YubB ferredoxin-like domain-containing protein: how mutations in a small helical binder change its predicted binding

The target is the YubB ferredoxin-like domain-containing protein from Sphingobacterium.

Target sequence: MELDSLYISIKIEKSRLNEYFSSKPISPNKDDNWSQWWESRQMYSKTTLEIIPSYSQARIREVFDNLLKDQFYGAKEYYDEEKQPWTFAVLNFSENYLEILPMLALLKQLERFVLEGYALIFDWMWGGDTVMAYVDFTAGSVLLETVTESYAVELKRFEEANQGLQTLAEELGAG
Starting binder sequence, the first reference: GLEEQLKELLDLVKERGASPKEIRAVENIIETLRASGDPNDPLVRYKIRFFYGWQRRKHPEEKEIIDLLEEIIN

This is the structural model for those sequences.
Amino acid sequence: MELDSLYISIKIEKSRLNEYFSSKPISPNKDDNWSQWWESRQMYSKTTLEIIPSYSQARIREVFDNLLKDQFYGAKEYYDEEKQPWTFAVLNFSENYLEILPMLALLKQLERFVLEGYALIFDWMWGGDTVMAYVDFTAGSVLLETVTESYAVELKRFEEANQGLQTLAEELGAG
Amino acid sequence: GLEEQLKELLDLVKERGASPKEIRAVENIIETLRASGDPNDPLVRYKIRFFYGWQRRKHPEEKEIIDLLEEIIN
Repeated sequence: MELDSLYISIKIEKSRLNEYFSSKPISPNKDDNWSQWWESRQMYSKTTLEIIPSYSQARIREVFDNLLKDQFYGAKEYYDEEKQPWTFAVLNFSENYLEILPMLALLKQLERFVLEGYALIFDWMWGGDTVMAYVDFTAGSVLLETVTESYAVELKRFEEANQGLQTLAEELGAG
Repeated sequence: GLEEQLKELLDLVKERGASPKEIRAVENIIETLRASGDPNDPLVRYKIRFFYGWQRRKHPEEKEIIDLLEEIIN
């Protein structure tokens, strides 16, 4: 099991977030961003990305609820009513790209809701040097970045993700 | 103490052919312990419990590794 952590930090109005959560997960069409991102991944035996898988749950909310319910994931969700960031952290998110792809598809669906932010999937617990996915959100756009190393992530975002995951791990270790 | 037990764990997982990521995980736990200096540090304890769960799920047949982790967790 290769253990990647997930950290999401996006600015989004609460009503828009609720609308997103009520949406059904969908399998997006593969575009140039998906193709360029997939090509940039470092894999032992690289396969062609033909179909982007999606979660089978009826609503996106259910996907995040399932992560919160299973203690193995070490997940925590927070929404700041004043500044409008939604944060979602998972200490033990994925074993491989097959588990990462449906989450990236889900994050792509934020395109029409989110104002700005990022998501980061990386090996935080075990060194934090390798980036499996880095997602950049701007109004009307969700971009899968092709970086593979943590130093290529914007410093302020990387520091926030590290601090958030560390705080969560310390809370769970204390209890 | 705990660092010596973690070094025993590291040797054992290497002997049993653990993946590079599993080996690096144990090394990271040792490094975390050395940086904290406290065997009861919450981050150290969380990482050990997590590695135990990982071994239980992926390698339930590795009784020696699992038994050592159970001893360490106490």

All structures and effects described here are computed, taken from a structure prediction model's scoring of the interface, and no experiment has confirmed any of them.

What is the expected affinity change for the K21N + W54G variant? A decrease. In the reference, the binder's Lys21, on its second helix, forms a salt bridge with the target's Glu2, while Trp54, on the third helix, lies against the target's Trp126. Neither replacement has a reliably modelled position. Asn carries no charge to pair with Glu2 and Gly has no side chain to cover Trp126, so both losses may contribute; the pair cannot be separated. The reference stays.

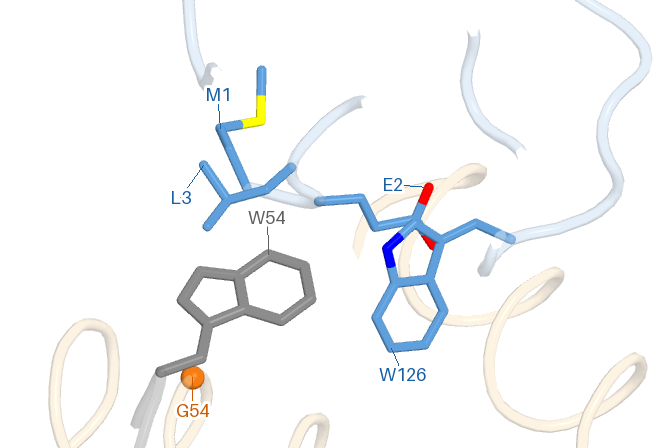
W54G on the binder, with the old side chain in gray, the new residue in orange and the target's Met1, Glu2, Leu3 and Trp126 in blue. The close-ups each come from a single predicted structure, whose polar contacts are dashed; the description keeps to bonds found in a majority of the models.

Following P42E + F50L, how does the binder compare with the reference in its predicted binding to the target? It binds worse. Both positions are on the binder's third helix. Pro42 rests against the target's Glu170, Gly173 and Ala174, and Phe50 sits among Leu3, Asn92, Met125 and Trp126. The model places neither new side chain with confidence. A likely problem is that Glu42 brings a negative charge towards the target's own Glu170, though the loss of the aromatic ring at 50 may matter as much. The reference is unchanged.

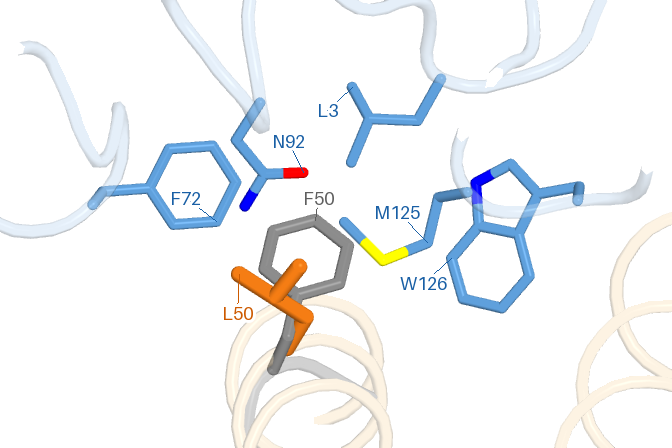
F50L on the binder, shown with the target's Leu3, Phe72, Asn92, Met125 and Trp126.

Which direction does predicted binding move with N28E + K47Q? Downward. The binder's Asn28, on helix 2, only grazes the target's Met125 and Trp126, whereas Lys47, on helix 3, lies along Met125. In the variant, the positions of both side chains are uncertain. Perhaps Glu28 is a poor fit because it sets a charge beside two largely nonpolar side chains, but the effect of Gln47 is not isolated. Neither mutation is kept.

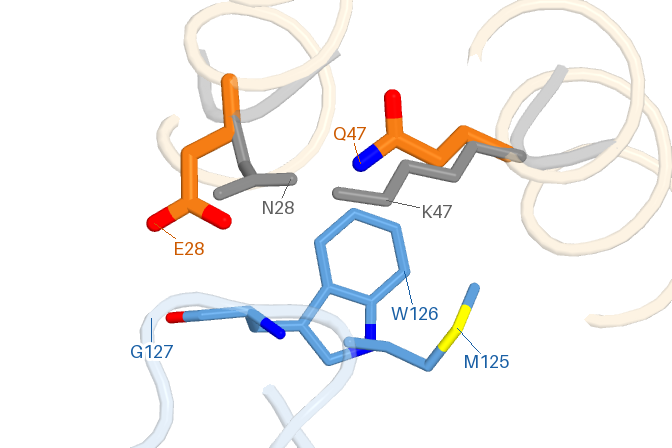
N28E and K47Q on the binder, shown with the target's Met125, Trp126 and Gly127.

Describe how the N28L variant is predicted to bind the target compared with the reference. It binds about as well. The binder's Asn28 has little contact with Met125 and Trp126 to lose, and the model gives Leu28 no dependable position. Leu is nonpolar, which should suit these neighbors, yet no clear new contact appears, and that may be why nothing changes. The reference keeps Asn28.

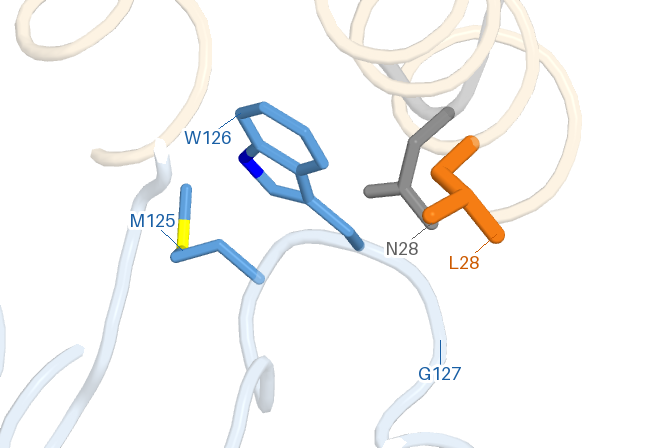
N28L on the binder, shown with the target's Met125, Trp126 and Gly127.

What is the expected affinity change for the K21Y variant? None to speak of. The binder's Lys21 gives up its salt bridge with the target's Glu2, but Tyr21 lies against both Met1 and Glu2. Contacts from the binder's Pro42 to Ala174 and from Trp54 to Trp126 also drop out of the model. The new aromatic surface perhaps makes up for the lost charge. With no gain, Lys21 remains in the reference.

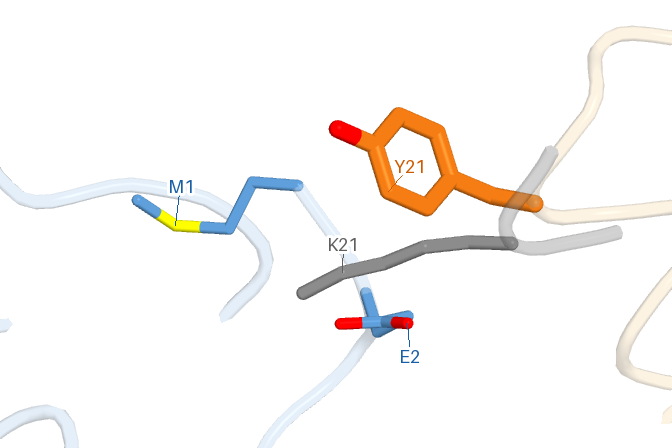
K21Y on the binder, shown with the target's Met1 and Glu2.

Following Y46F, how does the binder compare with the reference? It is predicted to bind worse. The binder's Tyr46, in the middle of helix 3, nestles among the target's Leu91, Met125, Ala169 and Leu172. Phe46 has no well-defined position in the model. The two side chains differ only by a hydroxyl group, so the result suggests that this polar group is useful here, even among mostly nonpolar neighbors. Tyr46 stays.

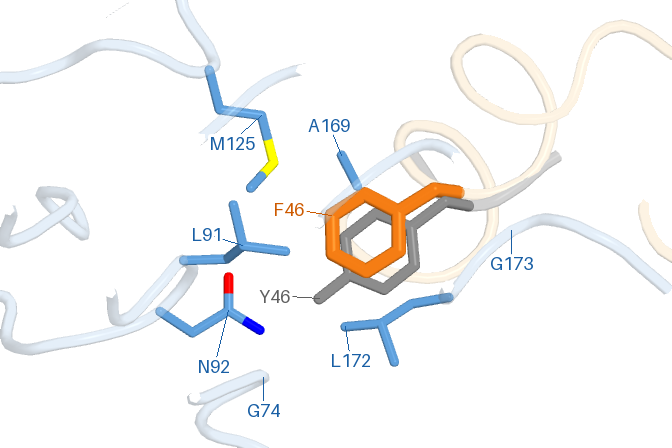
Y46F on the binder, shown with the target's Gly74, Leu91, Asn92, Met125, Ala169, Leu172 and Gly173.

Which direction does predicted binding move with P42K + W54H? Upward, and by a large margin. The binder's Lys42 touches the same target residues as Pro42 did, Glu170, Gly173 and Ala174, and His54 still covers Trp126. Elsewhere, the binder's Lys21 now pairs with Asp123, Arg24 pairs with Asp129, and Asn28 meets Gly127, while Arg57 loses Phe72. The new salt bridges offer a plausible reason, but credit cannot be divided between the mutations. Both join the reference.

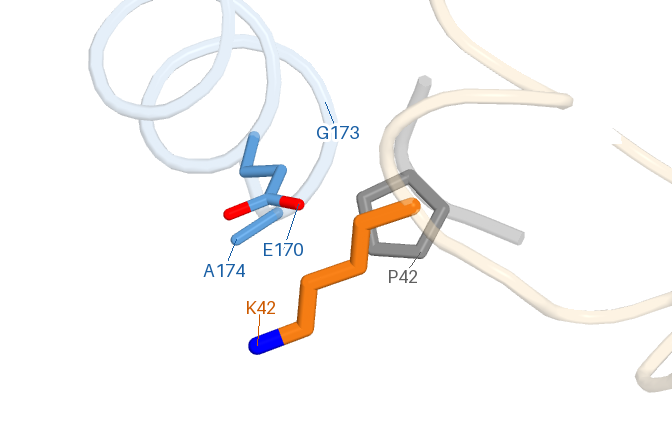
P42K on the binder, shown with the target's Glu170, Gly173 and Ala174.

Describe how the E22D + L43F variant is predicted to bind the target compared with the reference. It binds much more weakly. The binder's Glu22, on helix 2, makes only slight contact with Trp126, while Leu43, on helix 3, rests against the target's Gln166. Neither new side chain is placed reliably. Phe is bulkier than Leu and may not fit the same space, but the two mutations were not tested apart. The reference keeps Glu22 and Leu43.

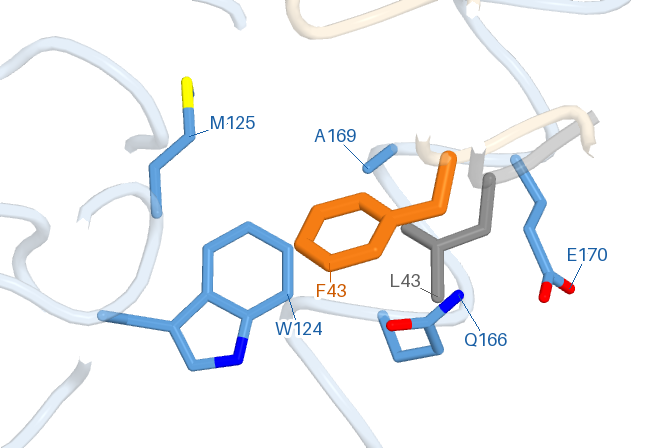
L43F on the binder, shown with the target's Trp124, Met125, Gln166, Ala169 and Glu170.

What is the expected affinity change for the Y46F + R49K variant? A large decrease. This time the binder's Phe46 is placed, and it keeps Leu91, Met125 and Ala169 but loses Leu172 and Gly173. Arg49, one turn further along helix 3, has a light touch on those same two target residues, and Lys49 has no lasting contact. Y46F alone also lowered predicted binding in the starting design, so the missing hydroxyl is again a reasonable suspect; how much R49K adds is unknown. Neither is adopted.

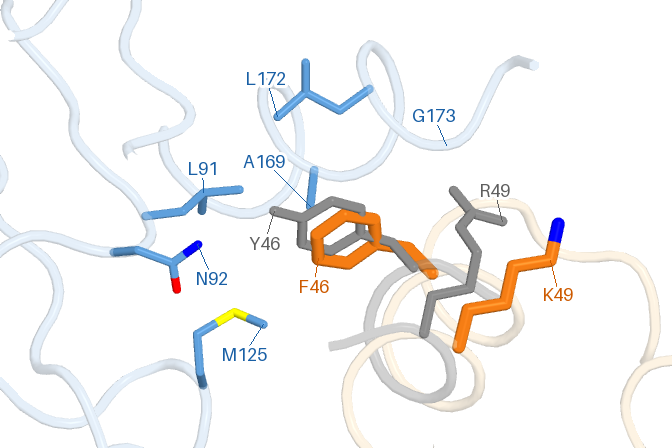
Y46F and R49K on the binder, shown with the target's Leu91, Asn92, Met125, Ala169, Leu172 and Gly173.

Following K47M, how does the binder compare with the reference? It is predicted to bind better. The binder's Lys47 lies against the target's Trp124, and Met47 moves to Met125. The side chains of the binder's Arg45 and Arg49 also gain hydrogen bonds to the backbone of Gly173 and Leu172, respectively, while Asn28 loses Gly127 and Tyr46 loses Gly173. A likely benefit is the match of one nonpolar side chain with another. Met47 enters the reference.

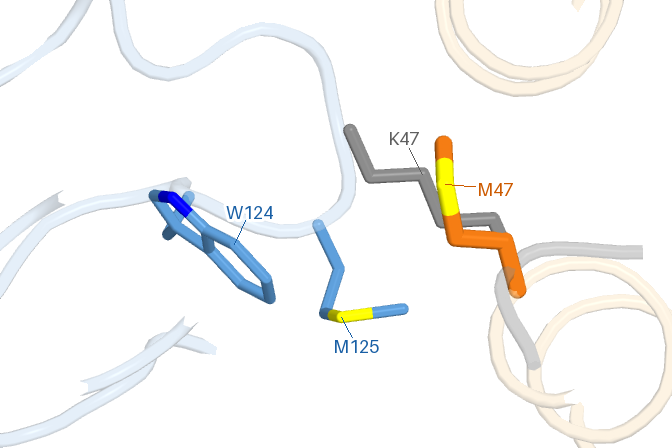
K47M on the binder, shown with the target's Trp124 and Met125.

Which direction does predicted binding move with K21Y + Y46M? Sharply downward. In this reference, the binder's Lys21 pairs with Asp123, lies against Trp126 and hydrogen-bonds to Thr130, and Tyr46 adds a hydrogen bond to Asn92 to its nonpolar contacts. The model is unsure where either new side chain goes. Met46, like Phe46 before it, lacks the hydroxyl, which may explain part of the drop. K21Y was neutral in the starting design, but there Lys21 had fewer partners. The reference stands.

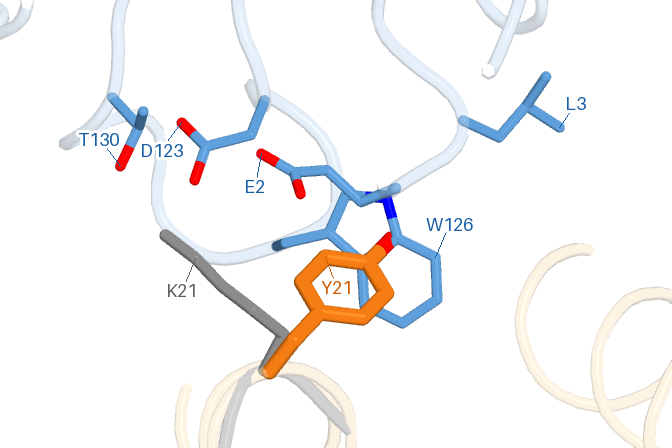
K21Y on the binder, laid onto the earlier design's pose, with the target's Glu2, Leu3, Asp123, Trp126 and Thr130.

Describe how the K21I + F50M variant is predicted to bind the target compared with the reference. It binds far more weakly. Ile21 cannot form the salt bridge that the binder's Lys21 makes with Asp123, and Met50 lacks the aromatic ring that Phe50 sets against Asn92, Met125 and Trp126. Both new side chains are poorly resolved in the model. Either loss could be responsible, and the variant does not say which. Lys21 and Phe50 stay.

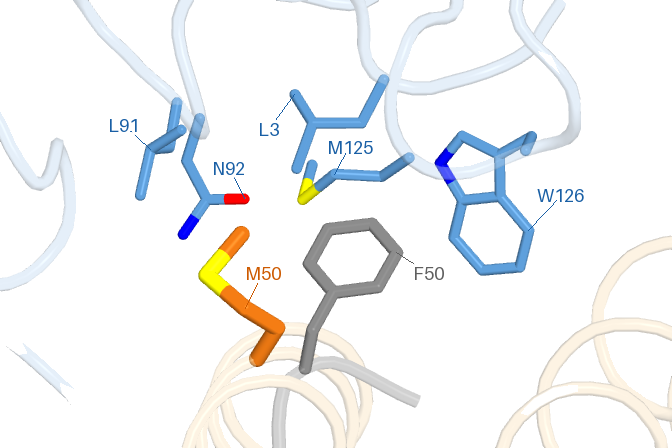
F50M on the binder, shown with the target's Leu3, Leu91, Asn92, Met125 and Trp126.

What is the expected affinity change for the E22V + L43E variant? A large decrease. The binder's Val22 keeps the slight contact with Trp126. Glu43 actually gains contacts, including a hydrogen bond to Gln166, but it also comes close to the target's Glu170, and the binder's Arg45 loses its hydrogen bond to Gly173. Repulsion between the two negative charges is a probable cause, with the share of E22V unknown. More contacts do not guarantee a better prediction. The reference is kept.

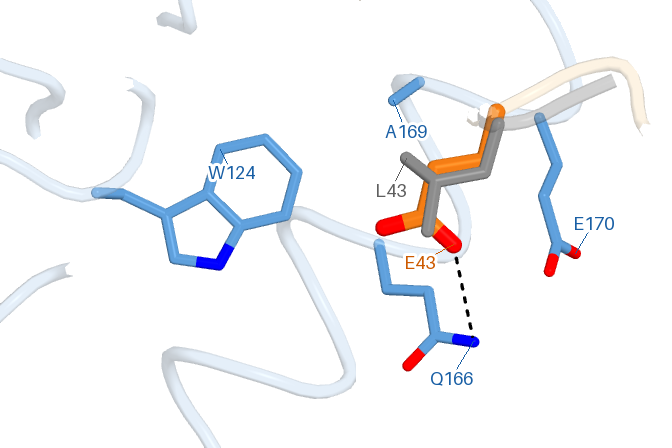
L43E on the binder, shown with the target's Trp124, Gln166, Ala169 and Glu170.

Following L43Q + K58L, how does the binder compare with the reference? It is predicted to bind far worse. The binder's Leu43 rests on Gln166, and Lys58, near the end of helix 3, forms a salt bridge with the target's Glu95. Neither replacement settles into a clear position. Leu58 has no charge to offer Glu95, which probably hurts, but the polar Gln43 may also cost something. Both mutations are dropped.

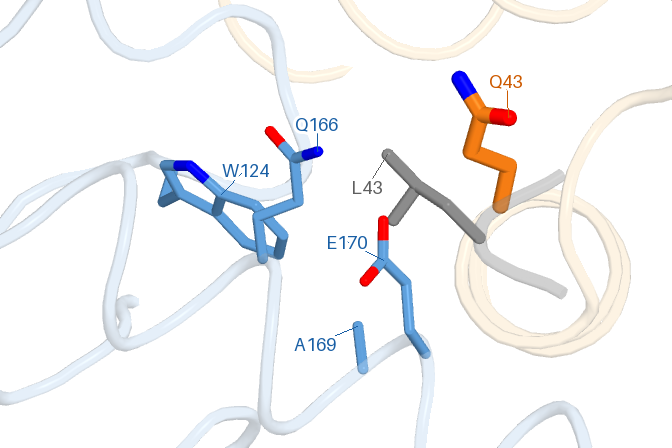
L43Q on the binder, laid onto the earlier design's pose, with the target's Trp124, Gln166, Ala169 and Glu170.

Which direction does predicted binding move with R24K + K42P? Upward. The binder's Lys24, on helix 2, lies against Gly127, where Arg24 had only loose contact with Trp126, Gly127 and Asp129. Pro42, the starting residue, returns and touches Glu170, Gly173 and Ala174, whereas Lys42 met only Glu170 and Ala174. The slightly fuller contact at both positions may help, though neither mutation is isolated. Both enter the reference.

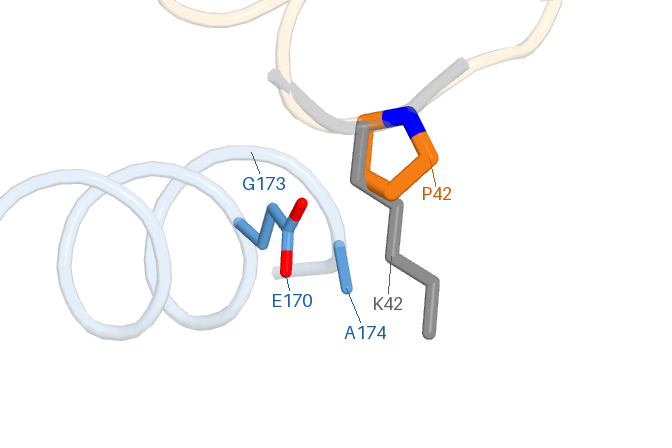
K42P on the binder, shown with the target's Glu170, Gly173 and Ala174.

Describe how the K58E variant is predicted to bind the target compared with the reference. It binds more weakly. The binder's Lys58 loses its salt bridge with Glu95, and Glu58 turns up against Met1 instead. The binder's Ser19 gains a hydrogen bond to Glu2, which does not rescue the variant. Swapping a positive charge for a negative one opposite an acidic residue is the likely fault. Lys58 stays.

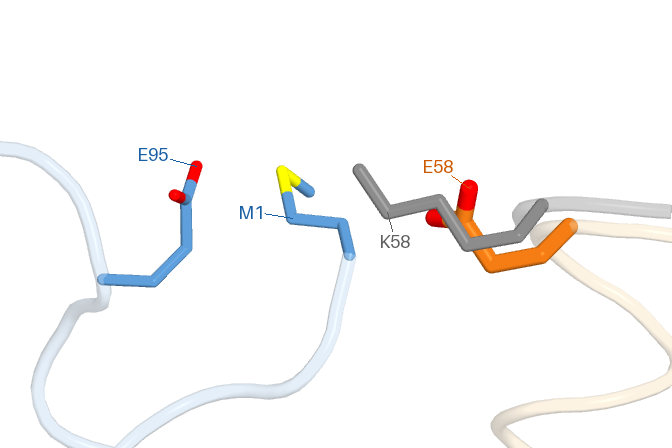
K58E on the binder, shown with the target's Met1 and Glu95.

What is the expected affinity change for the A25G variant? None to speak of. The binder's Ala25, on helix 2, sits against Trp126, and Gly25 keeps only a faint contact with Met125 and Trp126. Meanwhile, the binder's Ser19 gains a hydrogen bond to Glu2 and Phe51 reaches Trp126. These gains may offset the loss of a small nonpolar side chain. The reference keeps Ala25.

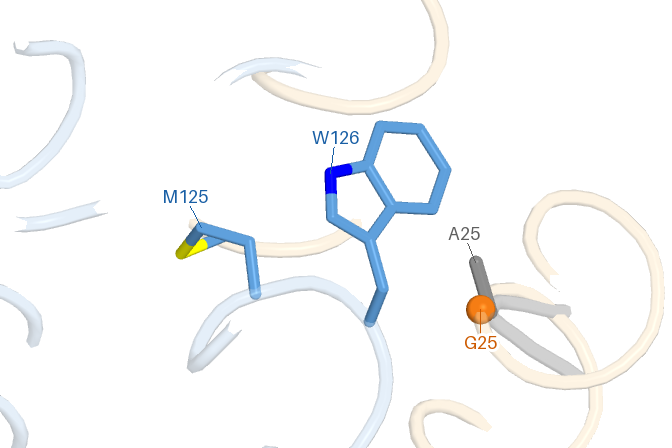
A25G on the binder, shown with the target's Met125 and Trp126.

Following R57V, how does the binder compare with the reference? It is predicted to bind much worse. The binder's Arg57, late in helix 3, lies against the target's Phe72, and the shorter Val57 finds no stable partner. Phe51 gains contact with Trp126, without making up the difference. Lost reach is a possible reason, but the earlier gain with P42K + W54H came even as this same contact disappeared, so the contacts do not fully explain the size of the drop. Arg57 stays.

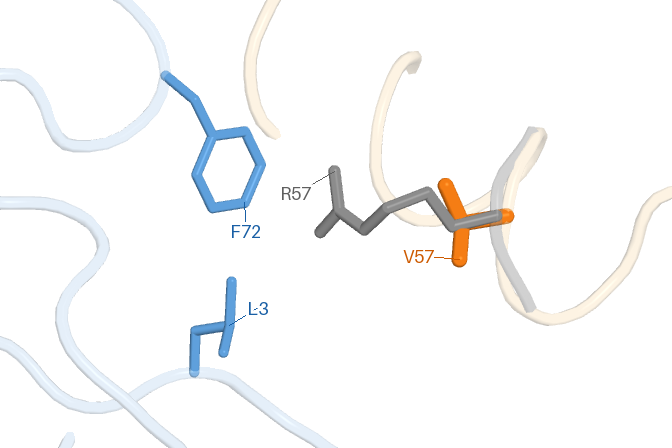
R57V on the binder, shown with the target's Leu3 and Phe72.

The best predicted design is therefore the reference formed by R24K + K42P. It differs from the start by R24K, K47M and W54H, has Pro42 as at the outset, and is predicted to bind far better than the starting design.

Final binder sequence: GLEEQLKELLDLVKERGASPKEIKAVENIIETLRASGDPNDPLVRYMIRFFYGHQRRKHPEEKEIIDLLEEIIN

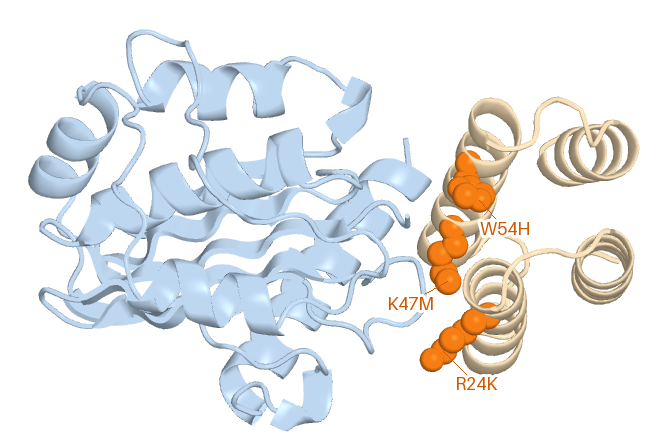
The whole final complex, with the target in pale blue, the binder in pale orange and the side chains that differ from the start as orange spheres.

What does this target want from a binder? The predictions favor a third helix with a nonpolar and aromatic center. Tyr46 is the clearest case: Phe alone lowers predicted binding, and every variant lacking the Tyr hydroxyl does worse. Met47 suits the target's Met125. Phe50 and Leu43 look worth keeping, although their replacements were only tried alongside other mutations.

Around that center, positive charge suits the target's acidic residues. Lys58 opposite Glu95 is well supported, since reversing its charge alone is harmful. Lys21 can reach Glu2 and Asp123, but Tyr was tolerated there in the starting design, so its importance may depend on the rest of the interface. Arg57 should stay, even if the reason is unclear. Position 42 accepts Pro or Lys in strong designs, and His54 serves well against Trp126, with its separate contribution unproven.

Some positions are forgiving: Leu at 28 and Gly at 25 change little. The main thing to avoid is negative charge facing the target's Glu95 and, more tentatively, its Glu170.